Designing a minibinder against a DUF4625 domain-containing protein

The binder covers a surface made mostly of beta strands on a DUF4625 domain-containing protein from Carboxylicivirga. Exposed phenylalanine, valine and methionine side chains lie there beside a group of glutamates, offering both nonpolar packing and charge pairing. The binder has 66 residues, arranged as an opening loop and two linked helices.

Target sequence: MNKKIYRTTLYLIMVVGLLSGSCSKDEPGDSMAPTAVFTSPLTETVYQRGQSIIVNASFEDDNELSHVEVSIEEAQVLKGWNTPWETSEVIELSGKSQNLSAYELFGEAIPMDIKSGVYNLEFMVVDKQFNFANYNMVLTIE

Starting binder: QHHHHRYEGLTEEEFREVAREFRREVLRPALREALAQGGQQQQAGDALNDAFAAYYQEYKRRKQQQ

Here is the predicted structure of the unmutated complex.
Amino acid sequence: MNKKIYRTTLYLIMVVGLLSGSCSKDEPGDSMAPTAVFTSPLTETVYQRGQSIIVNASFEDDNELSHVEVSIEEAQVLKGWNTPWETSEVIELSGKSQNLSAYELFGEAIPMDIKSGVYNLEFMVVDKQFNFANYNMVLTIE
Amino acid sequence: QHHHHRYEGLTEEEFREVAREFRREVLRPALREALAQGGQQQQAGDALNDAFAAYYQEYKRRKQQQ
Repeated sequence: MNKKIYRTTLYLIMVVGLLSGSCSKDEPGDSMAPTAVFTSPLTETVYQRGQSIIVNASFEDDNELSHVEVSIEEAQVLKGWNTPWETSEVIELSGKSQNLSAYELFGEAIPMDIKSGVYNLEFMVVDKQFNFANYNMVLTIE
Repeated sequence: QHHHHRYEGLTEEEFREVAREFRREVLRPALREALAQGGQQQQAGDALNDAFAAYYQEYKRRKQQQ
């Protein structure tokens, strides 16, 4: 079916948004996507295997937060011996506002036996109406 | 409001499944392409939620044929 169309559409959305200086001001009567502000992790952070990824963030929604789905995967698919780290977690949220303070992501330290390299850490923040915002950090794991 | 039924019948559990697939099949490849061209941080927007809505319709079609 039309996977190429979805990817092309997403690229166009990303390009148009950047070029137009998109102001995502929702119309009256529409539910707005939730927002997040991260103090950590920030993009381009370097971690060592065996360290923990510690999240400090605040989440807001005009109606009600539901959850954030977090995933990490290899940013560039390069051939190699070790298996890339790929995992995910769902963190339940509630209310119109919630913080994460010193939250150990995935409940574990970065495994010692994964492929070192560049990773994408993605947060999809979701409200109770299934509107969402996506935030990405490009991390290095050594 | 009046947009409550954008995803009629969709449960939270089903949303989570579809959203994970969307991120794997659409967002991750698109992000990798964008990073190869200079790397940029993606922000929230109506267009991203509209792309998901289109993806969900295709997902439903596939599930109905299984």

Nothing here comes from an experiment: structures and effects on binding are all computed. Each step edits the best design so far, called the reference, and is compared with it. Edits carry forward only when they improve on it.

Step 1 is p.Phe15Tyr/p.Tyr55Thr. Phe15, in helix 1, rests against target His67, Val126 and Phe130, and Tyr55, in helix 2, against target Tyr6. In terms of predicted binding, the pair is a large step backward from the reference. The variant cannot be placed reliably, so its contacts are unknown. Burying a new hydroxyl at 15 or losing the ring at 55 could be responsible.

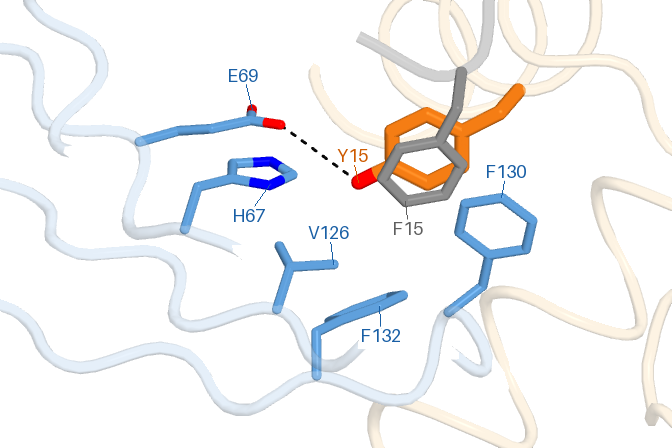
Binder edit p.Phe15Tyr, old side chain gray and new one orange, with target residues including His67, Val126 and Phe130 in blue. In every panel, a dashed line is a polar contact in that particular model; a bond that most other predictions lack is treated as absent in the text.

Step 2 is p.Arg28Asp/p.Phe52Leu. Arg28, in helix 1, lies against target Glu73 and forms a salt bridge with target Glu86; Phe52, in helix 2, meets target Phe132. The modelled interaction roughly keeps the strength of the reference. Leu52 preserves its contact, while Asp28 faces like charges on target Glu73 and Glu122. The binder shifts, and its Arg32 and Arg23 pair with those glutamates, perhaps offsetting the repulsion.

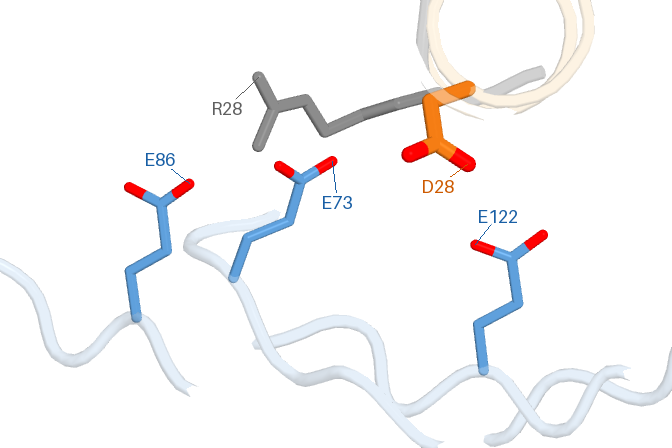
Binder edit p.Arg28Asp with target Glu73, Glu86 and Glu122.

Step 3, p.His4Arg/p.Ala44Pro, changes two loop residues. His4 has no lasting partner, and Ala44 grazes target Ala133. This binder is expected to bind more avidly than the reference, and it becomes the new reference. Arg4 only brushes target Asp30 and Gln129, and Pro44 holds no contact, but binder Arg23 gains a salt bridge to target Glu122. Added positive charge may suit the acidic surface, or proline may stiffen the loop between the helices.

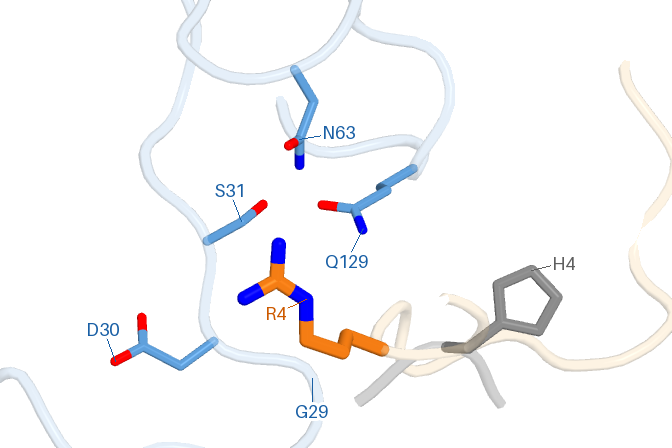
Binder edit p.His4Arg with target residues including Asp30 and Gln129.

Step 4, p.Gln40Ile/p.Gln43Glu, replaces two glutamines of the connecting loop, neither engaged with the target. For predicted binding, this is neither a clear gain nor a clear loss. The binder moves, Ile40 skims target Asn136, and binder His3 meets target Lys128. The edited side chains probably remain too peripheral to matter.

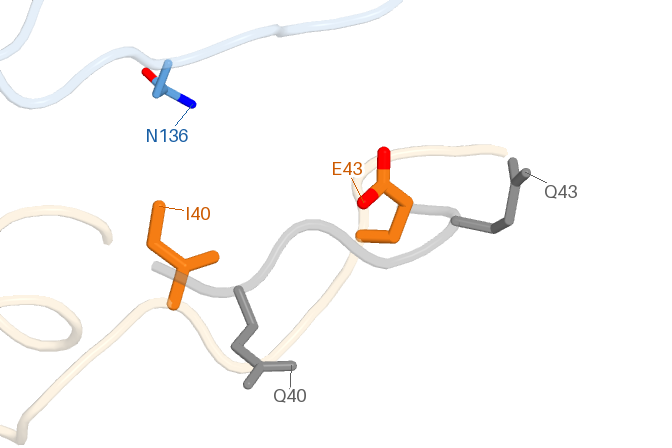
Binder edits p.Gln40Ile/p.Gln43Glu with target Asn136, the old binder overlaid on the new pose.

Step 5 is p.Tyr7Asp/p.Leu27Val. Tyr7, in the opening loop, leans on target Phe130; Leu27, in helix 1, lightly contacts target Glu122, Met124 and Asn134. The computed interaction loses much strength against the reference. Asp7 lets go of the target, Val27 meets target Leu10, and binder Arg23 and Leu31 lose some packing. Uncovering target Phe130 is a plausible cost, though the shorter valine may contribute.

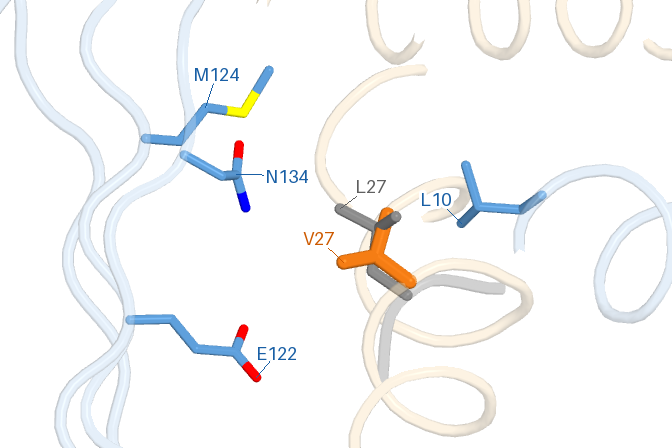
Binder edit p.Leu27Val with target Leu10, Glu122, Met124 and Asn134.

Step 6 is p.Glu12Ala/p.Asp46Asn. Glu12, in helix 1, hydrogen bonds to target His67 and rests on target Phe130, but sits near the like charge of target Glu92. Asp46, in helix 2, grazes target Ser24. The variant is predicted to bind about as avidly as the reference. In a shifted pose, Ala12 just reaches target Phe130, and Asn46 target Glu27. Relief from repulsion may balance the lost contacts.

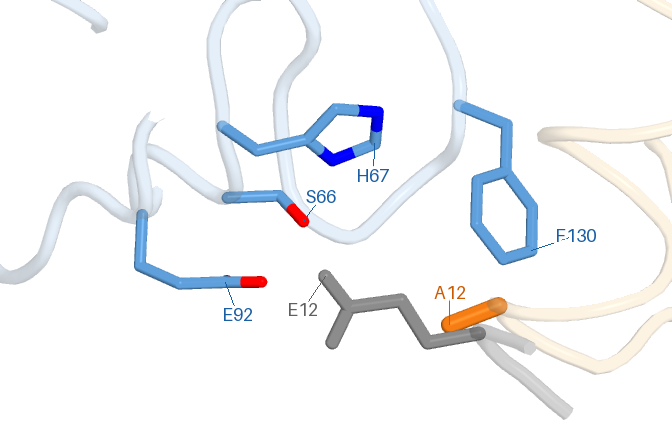
Binder edit p.Glu12Ala with target Ser66, His67, Glu92 and Phe130.

Step 7 is p.Gln37Met/p.Tyr55Leu. Gln37, in helix 1, has no regular partner, and Tyr55 now only brushes target Tyr6. In predicted binding, this is a large setback. Neither new residue engages the target, and the binder shifts, with its Arg16 no longer packed against target His67. The slight local contacts do not explain so large a loss.

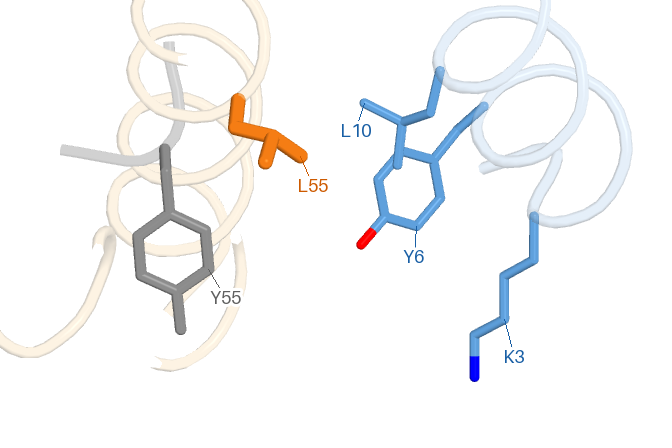
Binder edit p.Tyr55Leu with target Lys3, Tyr6 and Leu10.

Step 8 is p.Arg6Tyr/p.Phe15Met. Arg6 is unengaged in the opening loop, while Phe15 spans target His67, Val126 and Phe130. The modelled interaction loses strength against the reference. Binder Tyr6 finds no partner, Met15 retains only target Phe130, and binder Leu10 slips off that ring as the pose changes. A flexible chain probably fills this site less well than a flat phenyl ring.

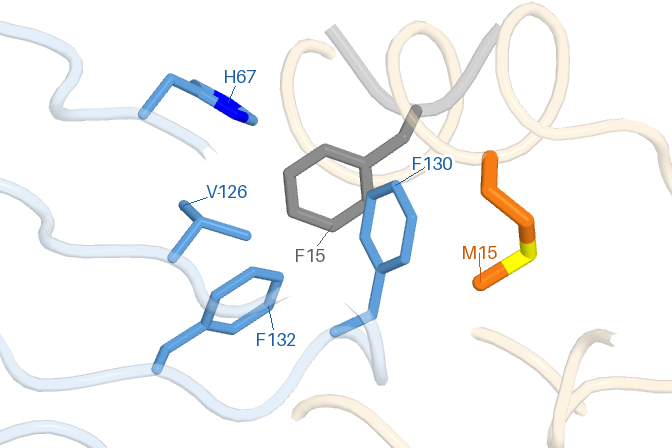
Binder edit p.Phe15Met with target His67, Val126, Phe130 and Phe132.

Step 9, p.Ala47Thr/p.Leu48Phe, lies in helix 2. Ala47 makes no consistent contact, and Leu48 sits against target Phe132. This binder is expected to bind less avidly than the reference. Thr47 grazes target Ala33 and Phe132, while Phe48 settles on target Asn134. The binder shifts, and its Asn49 loses both packing and a backbone hydrogen bond at target Phe132, suggesting that the extra bulk displaces the helix.

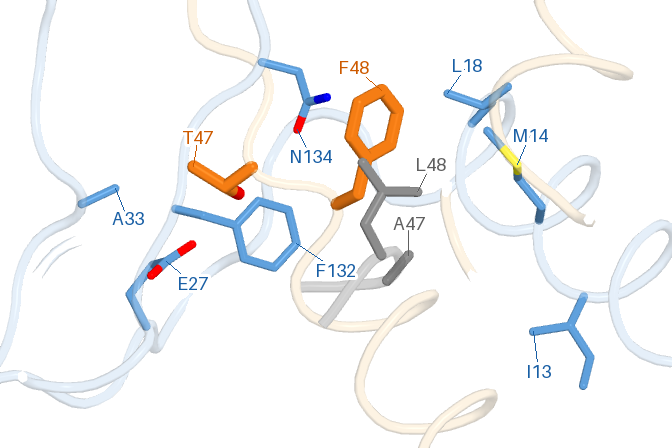
Binder edits p.Ala47Thr/p.Leu48Phe with target residues including Ala33, Phe132 and Asn134.

Step 10, p.Ala30Arg/p.Ala34Leu, enlarges two helix 1 alanines that have no stable hold on the target. The computed interaction stays about as strong as that of the reference. The pose moves and binder Arg20 reaches target Glu69, but neither new side chain finds a partner. Both probably face solvent.

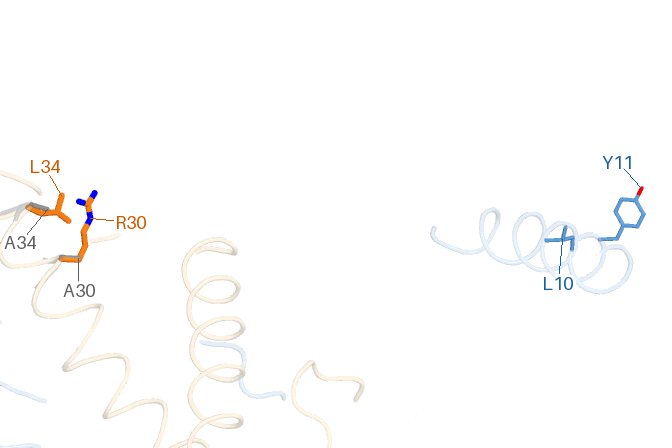
Binder edits p.Ala30Arg/p.Ala34Leu with target Leu10 and Tyr11.

Step 11 is p.Pro29Val/p.Leu31Ile, in helix 1. Pro29 lies against target Arg7, and Leu31 against target Asn120. In terms of predicted binding, the pair falls behind the reference. Val29 meets target Tyr11 instead, and Ile31 meets target Glu122, which binder Arg23 stops packing against. Leucine's shape may fit position 31 better, although removing proline could also alter the helix.

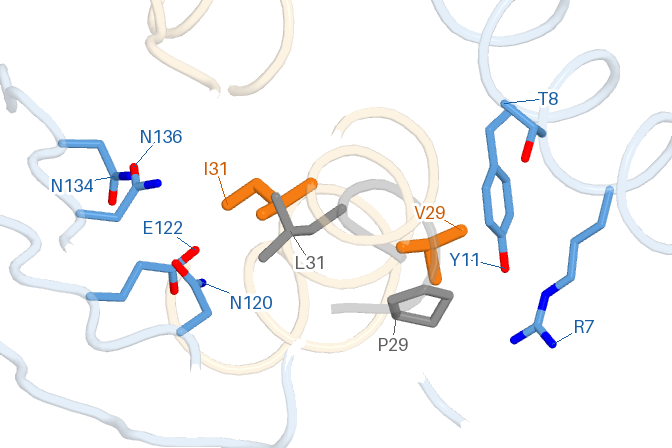
Binder edits p.Pro29Val/p.Leu31Ile with target residues including Arg7, Tyr11, Asn120 and Glu122.

Step 12 is p.Asn49Gln/p.Tyr55Phe, in helix 2. Asn49 rests on target Phe132 and hydrogen bonds to its backbone; Tyr55 skims target Tyr6. The modelled interaction is weaker than that of the reference. Gln49 preserves the asparagine's contacts, but Phe55 is unengaged, the pose shifts, and binder Arg23 loses its salt bridge to target Glu122. The longer amide may keep its bond at the expense of fit elsewhere, or the missing hydroxyl may matter.

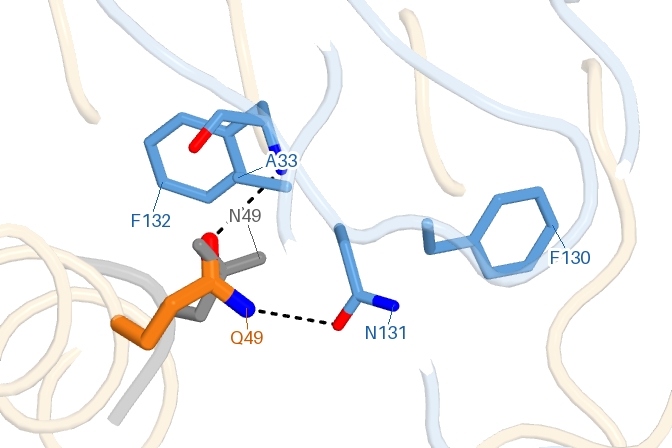
Binder edit p.Asn49Gln with target Ala33, Phe130, Asn131 and Phe132.

Step 13 is p.Phe22Met/p.Glu25Asp, in helix 1. Phe22 brushes target Phe132, and Glu25 makes a salt bridge and a backbone hydrogen bond with target Arg7. The variant is predicted to bind far less avidly than the reference. Met22 keeps the light contact, whereas Asp25 loses its partner. Aspartate is shorter and less suited to helices, which may contribute, but the loss of the ring at 22 cannot be separated from it.

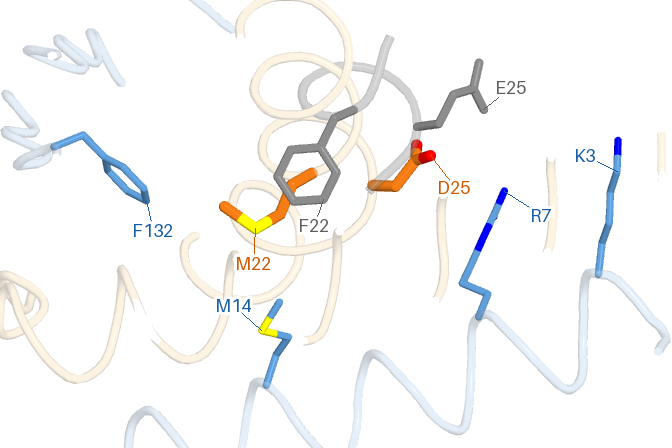
Binder edits p.Phe22Met/p.Glu25Asp with target Lys3, Arg7, Met14 and Phe132.

Step 14 is p.Leu48Asp/p.Gln57Glu, in helix 2. Leu48 contacts target Phe132, and Gln57 has no regular partner. For predicted binding, this is an improvement, and the variant becomes the reference. Asp48 still lies against target Phe132, and Glu57 stays free. The binder resettles, bringing its Arg20, Phe22 and Leu27 against target Glu69, Phe132 and Asn134, respectively. A smaller residue at 48 may let helix 1 sit closer, consistent with step 9, though neither edit is tested alone.

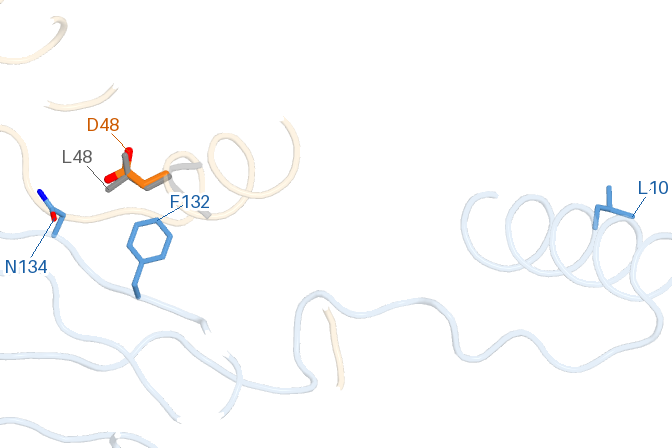
Binder edit p.Leu48Asp with target Leu10, Phe132 and Asn134.

Step 15 is p.His5Tyr/p.Asn49Gln. His5, in the opening loop, leans on target Gln129, and Asn49 holds target Phe132 as before. The computed interaction loses a great deal of strength. Tyr5 disengages, and although Gln49 keeps its bond, binder Phe15, Phe22 and Leu27 all lose packing. The lost loop contact may add to a poorer fit caused by glutamine.

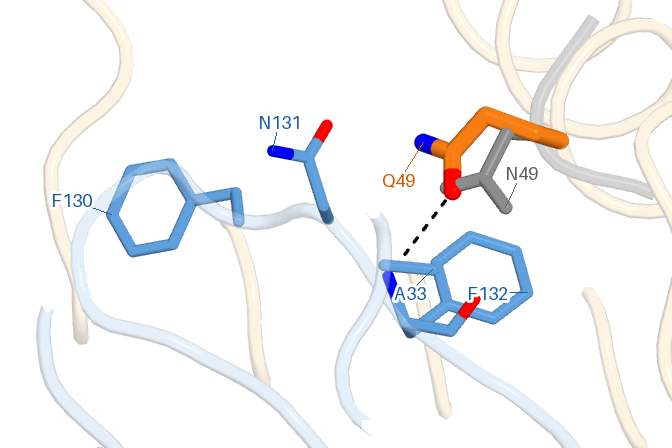
Binder edit p.Asn49Gln shown beside target Ala33, Phe130, Asn131 and Phe132.

Step 16 is p.Glu12Ala/p.Asn49Gln. Glu12 now hydrogen bonds to target Ser66, still lying on target Phe130 and near target Glu92; Asn49 bonds to target Phe132. This binder is expected to bind less avidly than the reference. In a shifted pose, Ala12 scarcely reaches target Phe130, Gln49 bonds to the backbones of target Phe130 and Phe132, and binder Arg16 loses packing against target His67. Since Ala12 is tolerated in step 6, glutamine is the likelier cause, though that comparison involves an earlier reference.

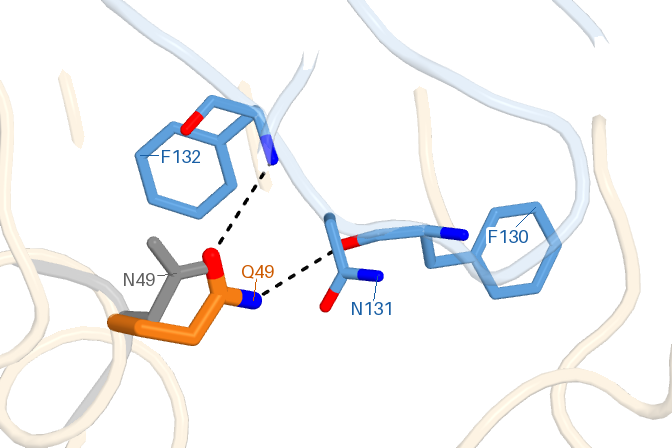
Binder edit p.Asn49Gln with target Phe130, Asn131 and Phe132, the old binder overlaid on the new pose.

Step 17 is p.Leu31Arg/p.Leu35Ile, in helix 1. Leu31 covers target Asn120 and Asn136, and Leu35 covers target Val138. In terms of predicted binding, this is a step backward. Those contacts persist, Arg31 adds a salt bridge to target Glu122, and Ile35 also reaches target Asn120. However, binder Arg20 leaves target Glu69, and binder Phe22 leaves target Phe132. The local gains apparently fail to repay losses farther along the helix.

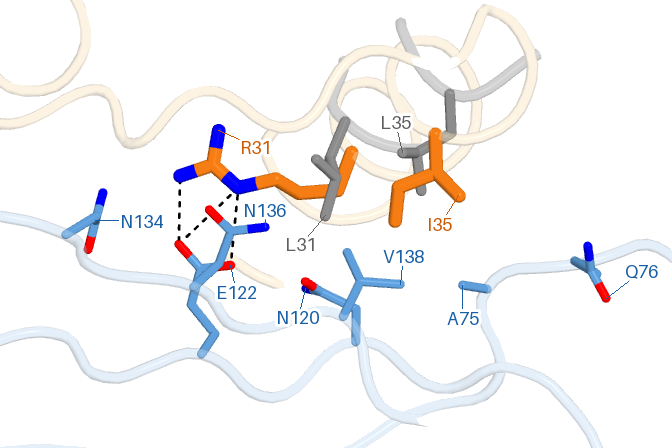
Binder edits p.Leu31Arg/p.Leu35Ile with target residues including Asn120, Glu122, Asn136 and Val138.

Step 18 is p.Arg28Tyr/p.Arg32Thr, in helix 1. Arg28 pairs with target Glu73 and Glu122 and hydrogen bonds to target Ser71. Arg32 pairs with target Glu73 and bonds to the backbone of target Glu74. The modelled interaction is much weaker than that of the reference. The binder shifts, leaving Tyr28 against target Glu73 and Asn120, and Thr32 just touching target Ala75. Step 2 tolerates losing Arg28 while Arg32 remains, so the likely cost is losing Arg32, or both charges together.

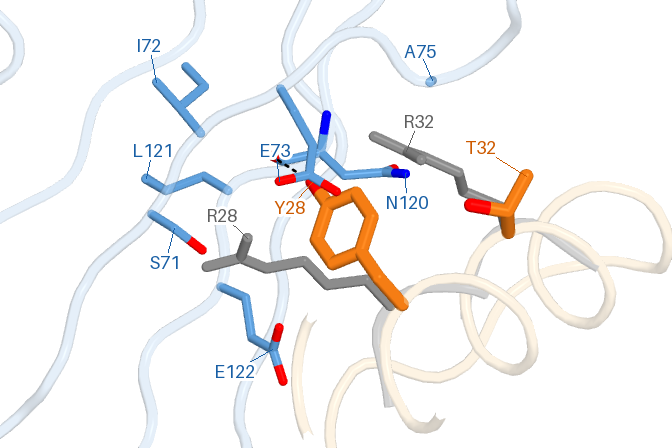
Binder edits p.Arg28Tyr/p.Arg32Thr with target residues including Ser71, Glu73 and Glu122, the old binder overlaid on the new pose.

The best design is the one from step 14. It carries p.His4Arg/p.Ala44Pro/p.Leu48Asp/p.Gln57Glu and is predicted to bind far better than the start, through a confidently modelled interface.

Final binder: QHHRHRYEGLTEEEFREVAREFRREVLRPALREALAQGGQQQQPGDADNDAFAAYYEEYKRRKQQQ

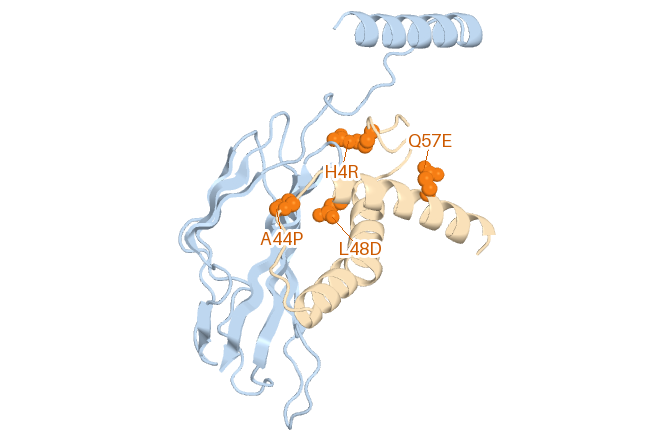
The final complex, with the target pale blue, the binder pale orange and side chains that differ from the start as orange spheres.

The predictions favor a binder that covers both exposed target phenylalanines. Binder Arg4, Tyr7, Leu10, Glu12 and Phe15 gather around target Phe130, with aromatic rings apparently preferred at 7 and 15. Binder Phe22, Asp48, Asn49 and Phe52 surround target Phe132, where a compact residue at 48 and the short amide of asparagine at 49 fare best. Nearby, binder Pro44 lies against target Ala133 and Tyr135.

Along helix 1, the predictions favor positive charge: binder arginines 16, 20, 23, 28 and 32 face the acidic stretch formed by target Glu92, Glu69, Glu122 and Glu73. Beside them, binder leucines 27, 31 and 35 pack along target Asn134, Asn120, Asn136 and Val138. Binder positions 12, 30, 34, 40, 43, 46 and 52 tolerate the replacements tried.

Because all edits come in pairs, single-position lessons remain inferences. The predictions argue against replacing binder Tyr7, Phe15 or Leu31, adding bulk at 47 and 48, lengthening Asn49, or removing Arg28 and Arg32 together. They also favor keeping binder His5, Phe22, Glu25 and Tyr55, even though the last two hold no firm contact in the final complex. Above all, they favor side chains that let the whole of helix 1 stay seated on the target's strands.